# Tuning a minibinder against NusB

The target was the bacterial transcription antitermination factor NusB: MTTDSAVKQTKSPKAKAIAARLSAVQAVYQMHMNEQKAQSAIEEYLSLRAGMDVDGEVFIEPNGALFQNIVEGVGEKHEDLQQTIISLLGTKEGRKKPVEPLLNAILLCGAYELLFNDKTDNPIIINDYIEISKGFYEGREKDMVNAILDNLSKTMA

The starting design was an 87-residue minibinder: SKKEKRINFAVHMVKEEDLDLFNVSVVLRLLKYVSDDAYDRFISKLDEKDRKRLKSGLEKYIEEMEKKDPNSEVYAVAKEMLERLEQ

Modelled complex:
Amino acid sequence: MTTDSAVKQTKSPKAKAIAARLSAVQAVYQMHMNEQKAQSAIEEYLSLRAGMDVDGEVFIEPNGALFQNIVEGVGEKHEDLQQTIISLLGTKEGRKKPVEPLLNAILLCGAYELLFNDKTDNPIIINDYIEISKGFYEGREKDMVNAILDNLSKTMA
Amino acid sequence: SKKEKRINFAVHMVKEEDLDLFNVSVVLRLLKYVSDDAYDRFISKLDEKDRKRLKSGLEKYIEEMEKKDPNSEVYAVAKEMLERLEQ
């Protein structure tokens, strides 16, 4: 059986990208909760958390360049991204409702990539953030992620 | 490129949405990251009716933000865009 190296070699570019996006969501959430700047959150995350699943079930090393790009981009463009997300919530009444902070972190990272990431097709971005939301939420939050990010992508077309 | 897609989103906002102060701000924030030739491309995608609506929305936005935050990057974009529409 030649499975030992196959197990260690199952870290595909796609898996590393999903890990990077998950890590970026966690870092952006941390930035909000701790009122940290992006660079501080990136440094802390890289030293303490890189390559671990939230539950510790699977070790997948994130795509470091993608992780850093997302966290820096969200930090730099935060207000612009936040106002864009609010506009996509549909009604003027929706402009007044705060989005739960972790869900907002997912939306910020997704919107950033849809608006600024030239390297990844929008359907791939949207699917990955829906999958990430499923890791945190059991309810309708994945449907909100899908609706917001899909609307943004279609409006940009 | 995503730059052109951001312009397309801004065009959509002008054509399909009410241009209240909030939505004007979203348009401006989408355009904040583009070059001078991209402003002309954005305007070229609007018909005369849309340009008049945008001009009116920008005038209201500038009037309000001159009192509140005249040093913001978004305010500067608003002033530049209005100047181009008045050409």
């Amino acid at each position: 059986m030649t499975t030992d190296s196959a197990v260690k070699q199952t870290k595909s570019p796609k898996a590393k990208a999903i890990a990077a996006r998950l890590s970026a969501v966690q870092a952006v959430y941390q930035m909000h909760m701790n009122e940290q700047k992006a660079q501080s959150a990136i440094e802390e995350y890289l030293s303490l958390r890189a390559g671990m699943d939230v539950d510790g079930e699977v070790f997948i090393e994130p795509n470091g360049a993608l992780f850093q790009n997302i966290v820096e981009g969200v930090g730099e463009k935060h207000e612009d991204l936040q106002q864009t997300i609010i506009s996509l919530l549909g009604t003027k009444e929706g402009r007044k409702k705060p989005v739960e902070p972790l869900l907002n972190a997912i939306l910020l990272c997704g919107a950033y990539e849809l608006l600024f990431n030239d390297k990844t097709d929008n359907p791939i971005i949207i699917n990955d953030y829906i999958e990430i939301s499923k890791g945190f939420y059991e309810g309708r939050e994945k449907d909100m992620v899908n609706a917001i990010l899909d609307n943004l992508s279609k409006t940009m077309a | 490129s995503k730059k052109e897609k951001r312009i397309n989103f801004a065009v959509h906002m002008v054509k399909e949405e009410d241009l209240d102060l909030f939505n004007v701000s979203v348009v401006l924030r989408l355009l904040k990251y583009v070059s001078d030739d991209a402003y002309d491309r954005f305007i070229s995608k609007l018909d005369e009716k849309d340009r008049k609506r945008l001009k009116s929305g920008l005038e209201k936005y500038i009037e309000e933000m001159e009192k509140k935050d005249p040093n913001s990057e978004v305010y500067a974009v608003a002033k530049e865009m209005l100047e181009r529409l008045e050409q």

The site was mostly helical. The binder's first helix met a largely hydrophobic surface including NusB's Leu88, Leu115, Leu152 and Met156, while its second lay along the more polar stretch from NusB's Lys77 to Ser87. Below, residues numbered 33 or lower belong to the binder, and those from 77 upward to the target.

Every structure and effect on binding described here was computed, not measured. Each candidate was built from, and compared with, the best design so far, called the incumbent.

## 1. Lys5Gln and Phe22His

With Lys5Gln and Phe22His, computed binding went up sharply. Gln5 kept the lysine's contact with target Met156 and added a hydrogen bond to Asn122. His22 lay against Gln83, Ile86, Ser87 and Arg95, as phenylalanine had, but also hydrogen-bonded to Gln83 and Ser87. A polar ring plausibly suited these neighbours, though neither substitution was tested alone. Both were carried forward.

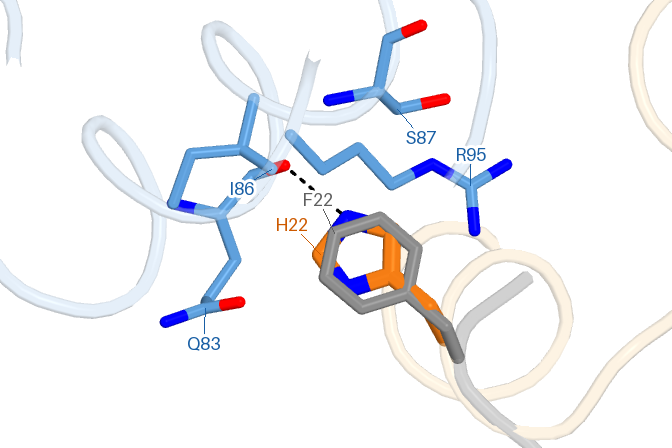
Phe22His (old side chain gray, new orange) beside target Gln83, Ile86, Ser87 and Arg95 (blue). These views use one predicted model apiece and draw its polar contacts as dashes; the text goes by what most predictions agree on, which may be fewer bonds.

## 2. Gln5Met and Arg29Glu

Gln5Met with Arg29Glu was predicted to be strongly deleterious, and no reliable complex emerged. Gln5 had hydrogen-bonded to target Asn122, and Arg29 had formed a salt bridge with Asp80. Methionine is a poor hydrogen-bond partner and glutamate could repel Asp80, so either might have been responsible.

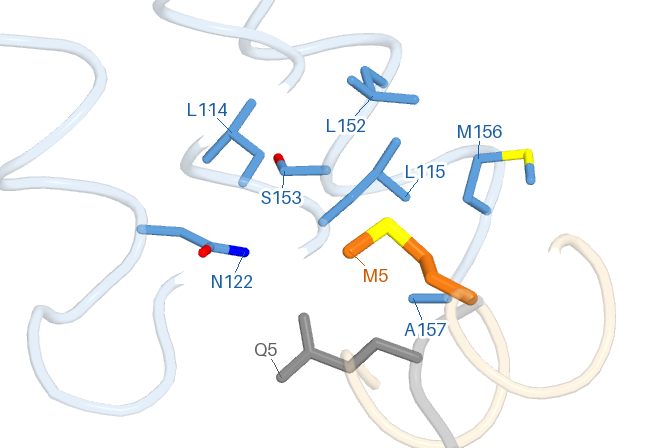
Gln5Met near target Asn122, Leu152 and Met156.

## 3. Phe9Tyr and Lys32His

The modelled interface deteriorated greatly with Phe9Tyr and Lys32His. Tyr9 retained the phenylalanine's contacts with target Leu152, Thr155 and Met156 but lost Thr84 and Leu88, perhaps because its hydroxyl fitted poorly there. At position 32, the salt bridge to Asp80 gave way to a hydrogen bond.

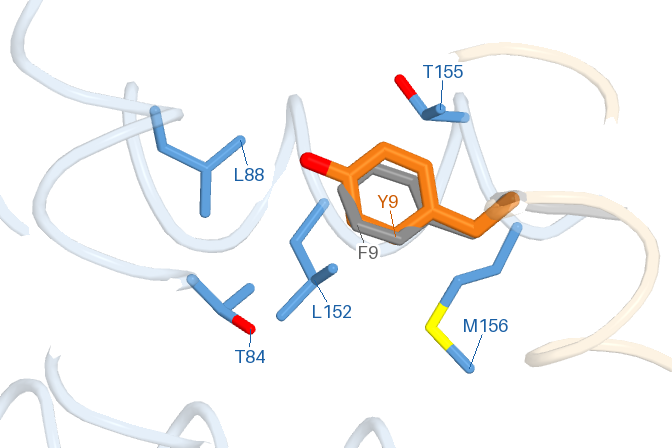
Phe9Tyr among target Thr84, Leu88, Leu152, Thr155 and Met156.

## 4. Arg6Gln and Phe9Tyr

Pairing Arg6Gln with Phe9Tyr was expected to reduce affinity severely. Gln6 preserved the arginine's hydrogen bond to the target's Leu115 backbone but no longer touched Phe116. Tyr9 again lost Leu88, which cast suspicion on the tyrosine without isolating it.

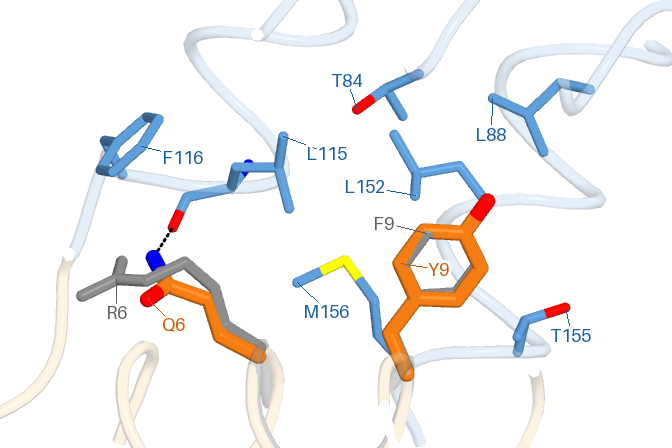
Arg6Gln and Phe9Tyr with target Leu88, Leu115, Phe116 and Leu152.

## 5. Met13Pro

Met13Pro was expected to give a far weaker binder, and its placement was uncertain. Met13 had only grazed target Ser87, so lost contact explained little. Proline lacks a backbone amide hydrogen and may have distorted the first helix.

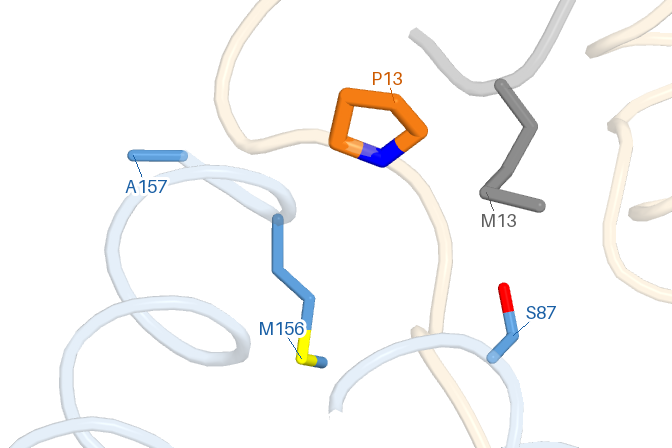
Met13Pro laid onto the incumbent's pose, near target Ser87, Met156 and Ala157.

## 6. Asn8Val and Lys32Ala

Computed binding dropped steeply with Asn8Val and Lys32Ala, leaving no trustworthy arrangement to inspect. Asn8 had hydrogen-bonded to the target's Met156 backbone, and Lys32 had paired with Asp80. Neither nonpolar side chain could supply those interactions, but their separate costs were unknown.

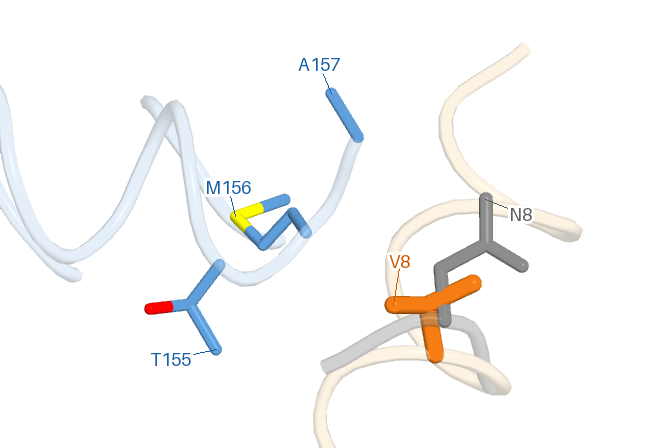
Asn8Val beside target Thr155, Met156 and Ala157.

## 7. Phe9Val and Arg29His

Phe9Val and Arg29His together were predicted to be highly deleterious, with no dependable binding geometry. Valine was probably too short to span target Leu88 and Leu152 as Phe9 had. Histidine, usually uncharged, was an unlikely stand-in for arginine opposite Asp80.

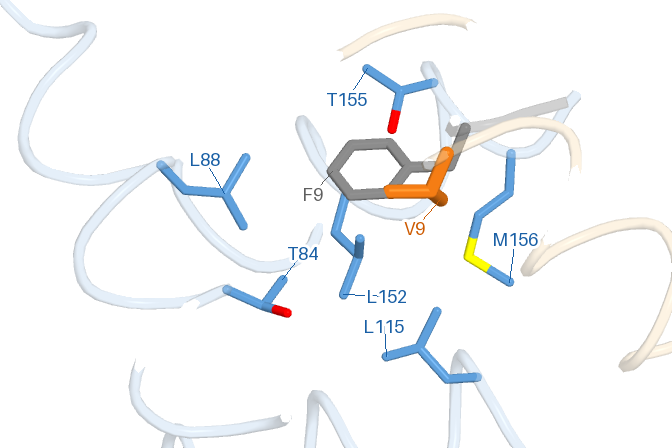
Phe9Val facing target Thr84, Leu88, Leu152 and Met156.

## 8. Val26Asn

Val26Asn sent computed binding down drastically, and the binder could not be placed reliably. Val26, in the second helix, had rested against target Gln83 and Thr84. Despite those polar neighbours, a compact nonpolar side chain apparently fitted better than an amide.

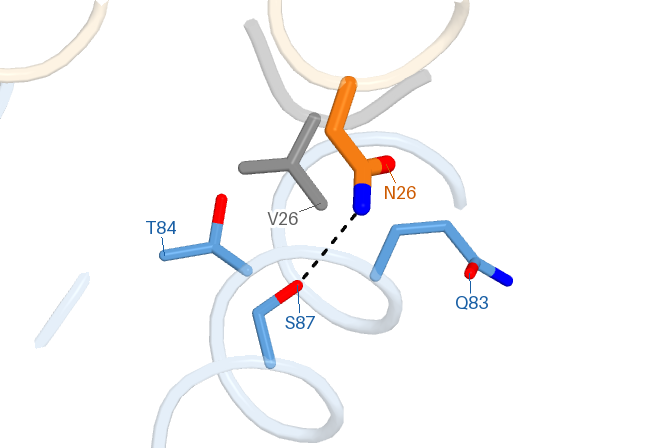
Val26Asn opposite target Gln83, Thr84 and Ser87.

## 9. Arg29Ser and Tyr33Met

The candidate carrying Arg29Ser and Tyr33Met was expected to be a much weaker binder and lacked a credible pose. Both original residues had engaged target Asp80, Arg29 by a salt bridge and Tyr33 by a hydrogen bond. Tyr33 had also touched Lys77 and Phe116. Serine lacked the charge, and methionine the ring and hydroxyl.

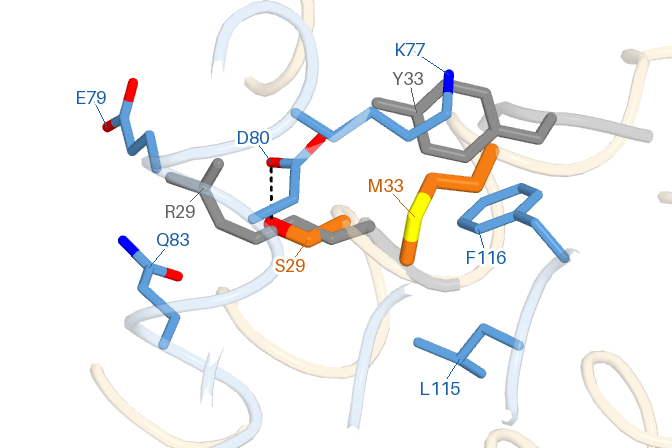
Arg29Ser and Tyr33Met around target Lys77, Asp80, Gln83 and Phe116.

## 10. His12Ser and Tyr33Lys

His12Ser plus Tyr33Lys was expected to reduce affinity greatly, and the complex was again unresolved. Serine offered less surface than histidine to target Thr155. Lysine could in principle pair with Asp80, but brought like charge toward Lys77 and no ring for Phe116. The blame could not be divided.

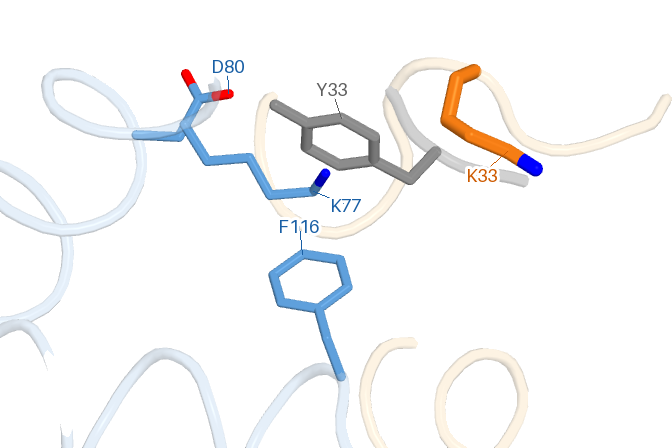
Tyr33Lys laid onto the incumbent's pose, with target Lys77, Asp80 and Phe116.

## 11. Phe9Met

With Phe9Met alone, the modelled interface deteriorated badly. Methionine still reached target Leu152, Thr155 and Met156 but gave up Thr84 and Leu88. Taken with the tyrosine and valine candidates, this suggested that the position needed phenylalanine's shape as well as its hydrophobicity.

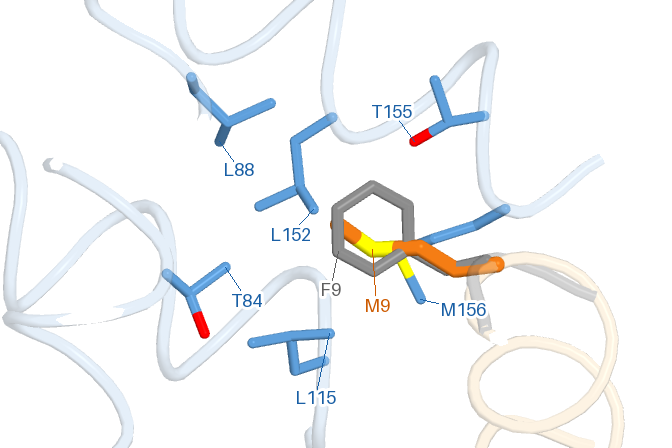
Phe9Met among target Thr84, Leu88, Leu152 and Met156.

## 12. Glu17Phe

Glu17Phe was predicted to be beneficial. The glutamate, in the loop between the first two helices, had made no persistent target contact, whereas phenylalanine settled against Ser87 and probably extended the buried surface. His22 gained a hydrogen bond to that serine, although Phe9 lost touch with Thr84. This candidate became the incumbent.

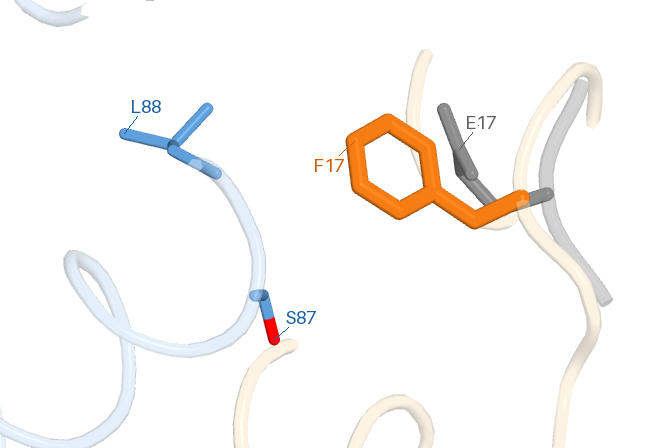
Glu17Phe near target Ser87 and Leu88.

## 13. Arg6Ile

Computed binding went up with Arg6Ile. Arginine had touched target Leu115 and Phe116 and hydrogen-bonded to the Leu115 backbone, while isoleucine merely brushed them and Met156. Lys2 traded several packing contacts for a hydrogen bond to the Asn117 backbone, and Phe9 regained Thr84. The contacts did not clearly explain the gain. Ile6 was carried forward.

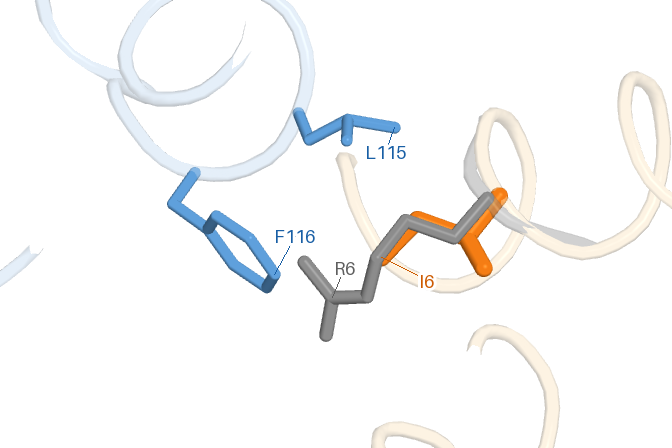
Arg6Ile beside target Leu115 and Phe116.

## 14. Val26Phe

Val26Phe was expected to yield a far weaker binder, and no convincing complex was found. A large ring may not have fitted where valine met target Gln83 and Thr84. Alongside the asparagine result, this implied limits on both size and polarity.

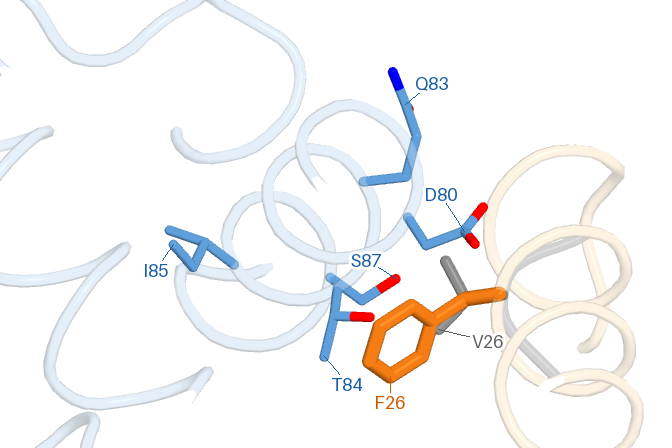
Val26Phe laid onto the incumbent's pose, with target Gln83, Thr84 and Ser87.

## 15. Asn8Phe and Asn23Gln

Under Asn8Phe and Asn23Gln, the modelled interface deteriorated sharply. Phe8 touched target Thr155 and Ala157 but forfeited the asparagine's hydrogen bonds to the Met156 and Ala157 backbone. Gln23 still bonded to Ser87, yet that serine lost its Phe17 contact and His22 hydrogen bond. Either substitution could have contributed.

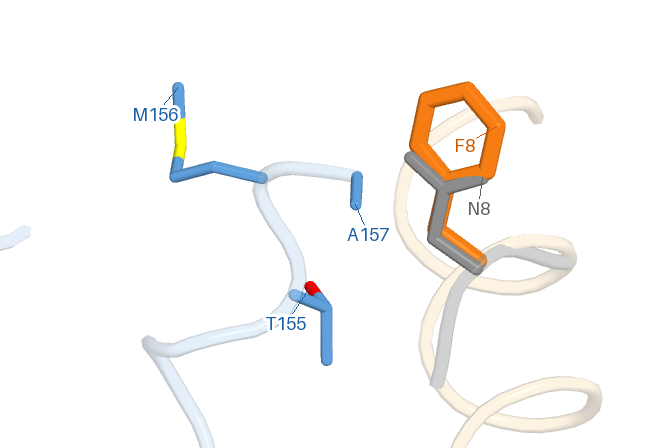
Asn8Phe beside target Thr155, Met156 and Ala157.

## 16. Asn8Leu

Asn8Leu was predicted to be deleterious. Leucine leaned on target Thr155 and lost the backbone hydrogen bonds, while Gln5 and Phe9 parted from Met156. Because leucine and asparagine are similar in size, the missing amide seemed the likeliest cause, consistent with the valine and phenylalanine candidates.

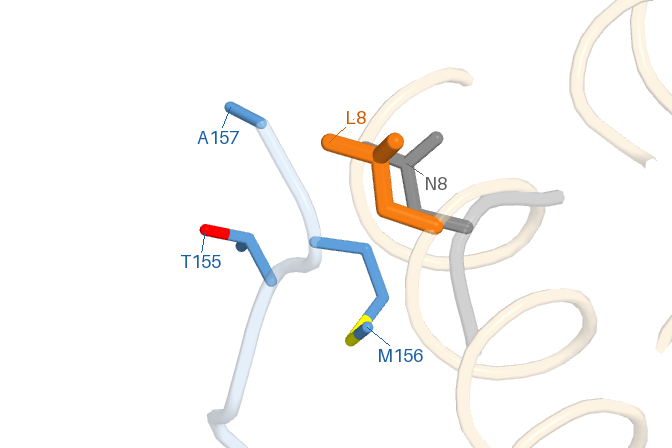
Asn8Leu with target Thr155, Met156 and Ala157.

## 17. Asn8Leu and Met13Phe

Computed binding went down with Asn8Leu and Met13Phe. Leu8 again lacked the backbone hydrogen bonds. Phe13 met target Ser87 more fully than methionine had, but Phe17 lost that contact and Phe9 lost Leu88 and Met156. The added ring may simply have displaced its neighbours.

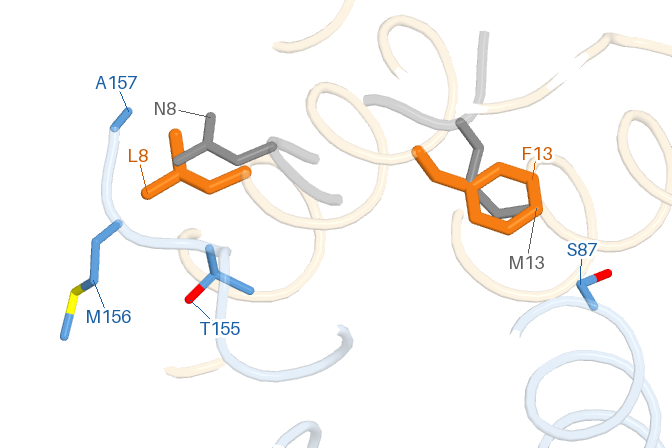
Asn8Leu and Met13Phe with target Ser87, Thr155, Met156 and Ala157.

## 18. Arg29His

Arg29His by itself was expected to reduce affinity substantially. Arginine had lain along target Glu79, Asp80 and Gln83, whereas histidine touched only Asp80 and formed no salt bridge. Length and positive charge both seemed to matter, as the glutamate and serine candidates had also suggested.

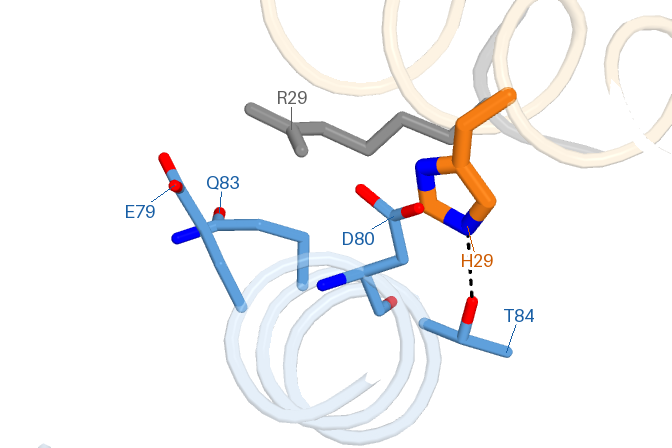
Arg29His opposite target Glu79, Asp80, Gln83 and Thr84.

## What NusB wants from a binder

The best design was candidate 13, combining Lys5Gln, Arg6Ile, Glu17Phe and Phe22His. It was predicted to bind far more strongly than the starting design, with a confidently modelled interface.

Its sequence was: SKKEQIINFAVHMVKEFDLDLHNVSVVLRLLKYVSDDAYDRFISKLDEKDRKRLKSGLEKYIEEMEKKDPNSEVYAVAKEMLERLEQ

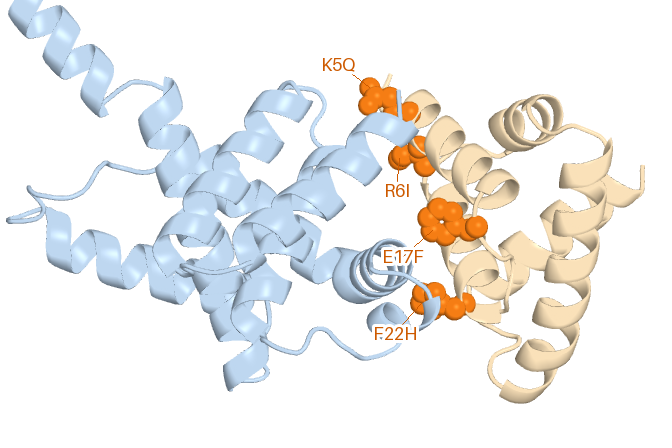
The final complex, with NusB pale blue, the binder pale orange and the substituted side chains as orange spheres.

On the binder's first helix, the predictions favored phenylalanine at position 9 against target Leu88, Leu152 and Met156, and asparagine at 8 for the target's terminal backbone. Isoleucine was preferred to arginine at 6, and phenylalanine to glutamate at loop position 17, beside target Ser87.

On the second helix, they favored compact, nonpolar valine at 26 and a long, positive arginine at 29 for target Asp80. Lys32 and Tyr33 also engaged that aspartate and appeared worth keeping, although they were only changed in pairs of substitutions. Hydrogen-bonding His22, facing target Gln83 and Ser87, was likewise supported only together with Gln5.

The predictions argued against proline at 13, nonpolar side chains at 8, bulk or polarity at 26, replacing the ring at 9, and removing the positive charge facing NusB's Asp80.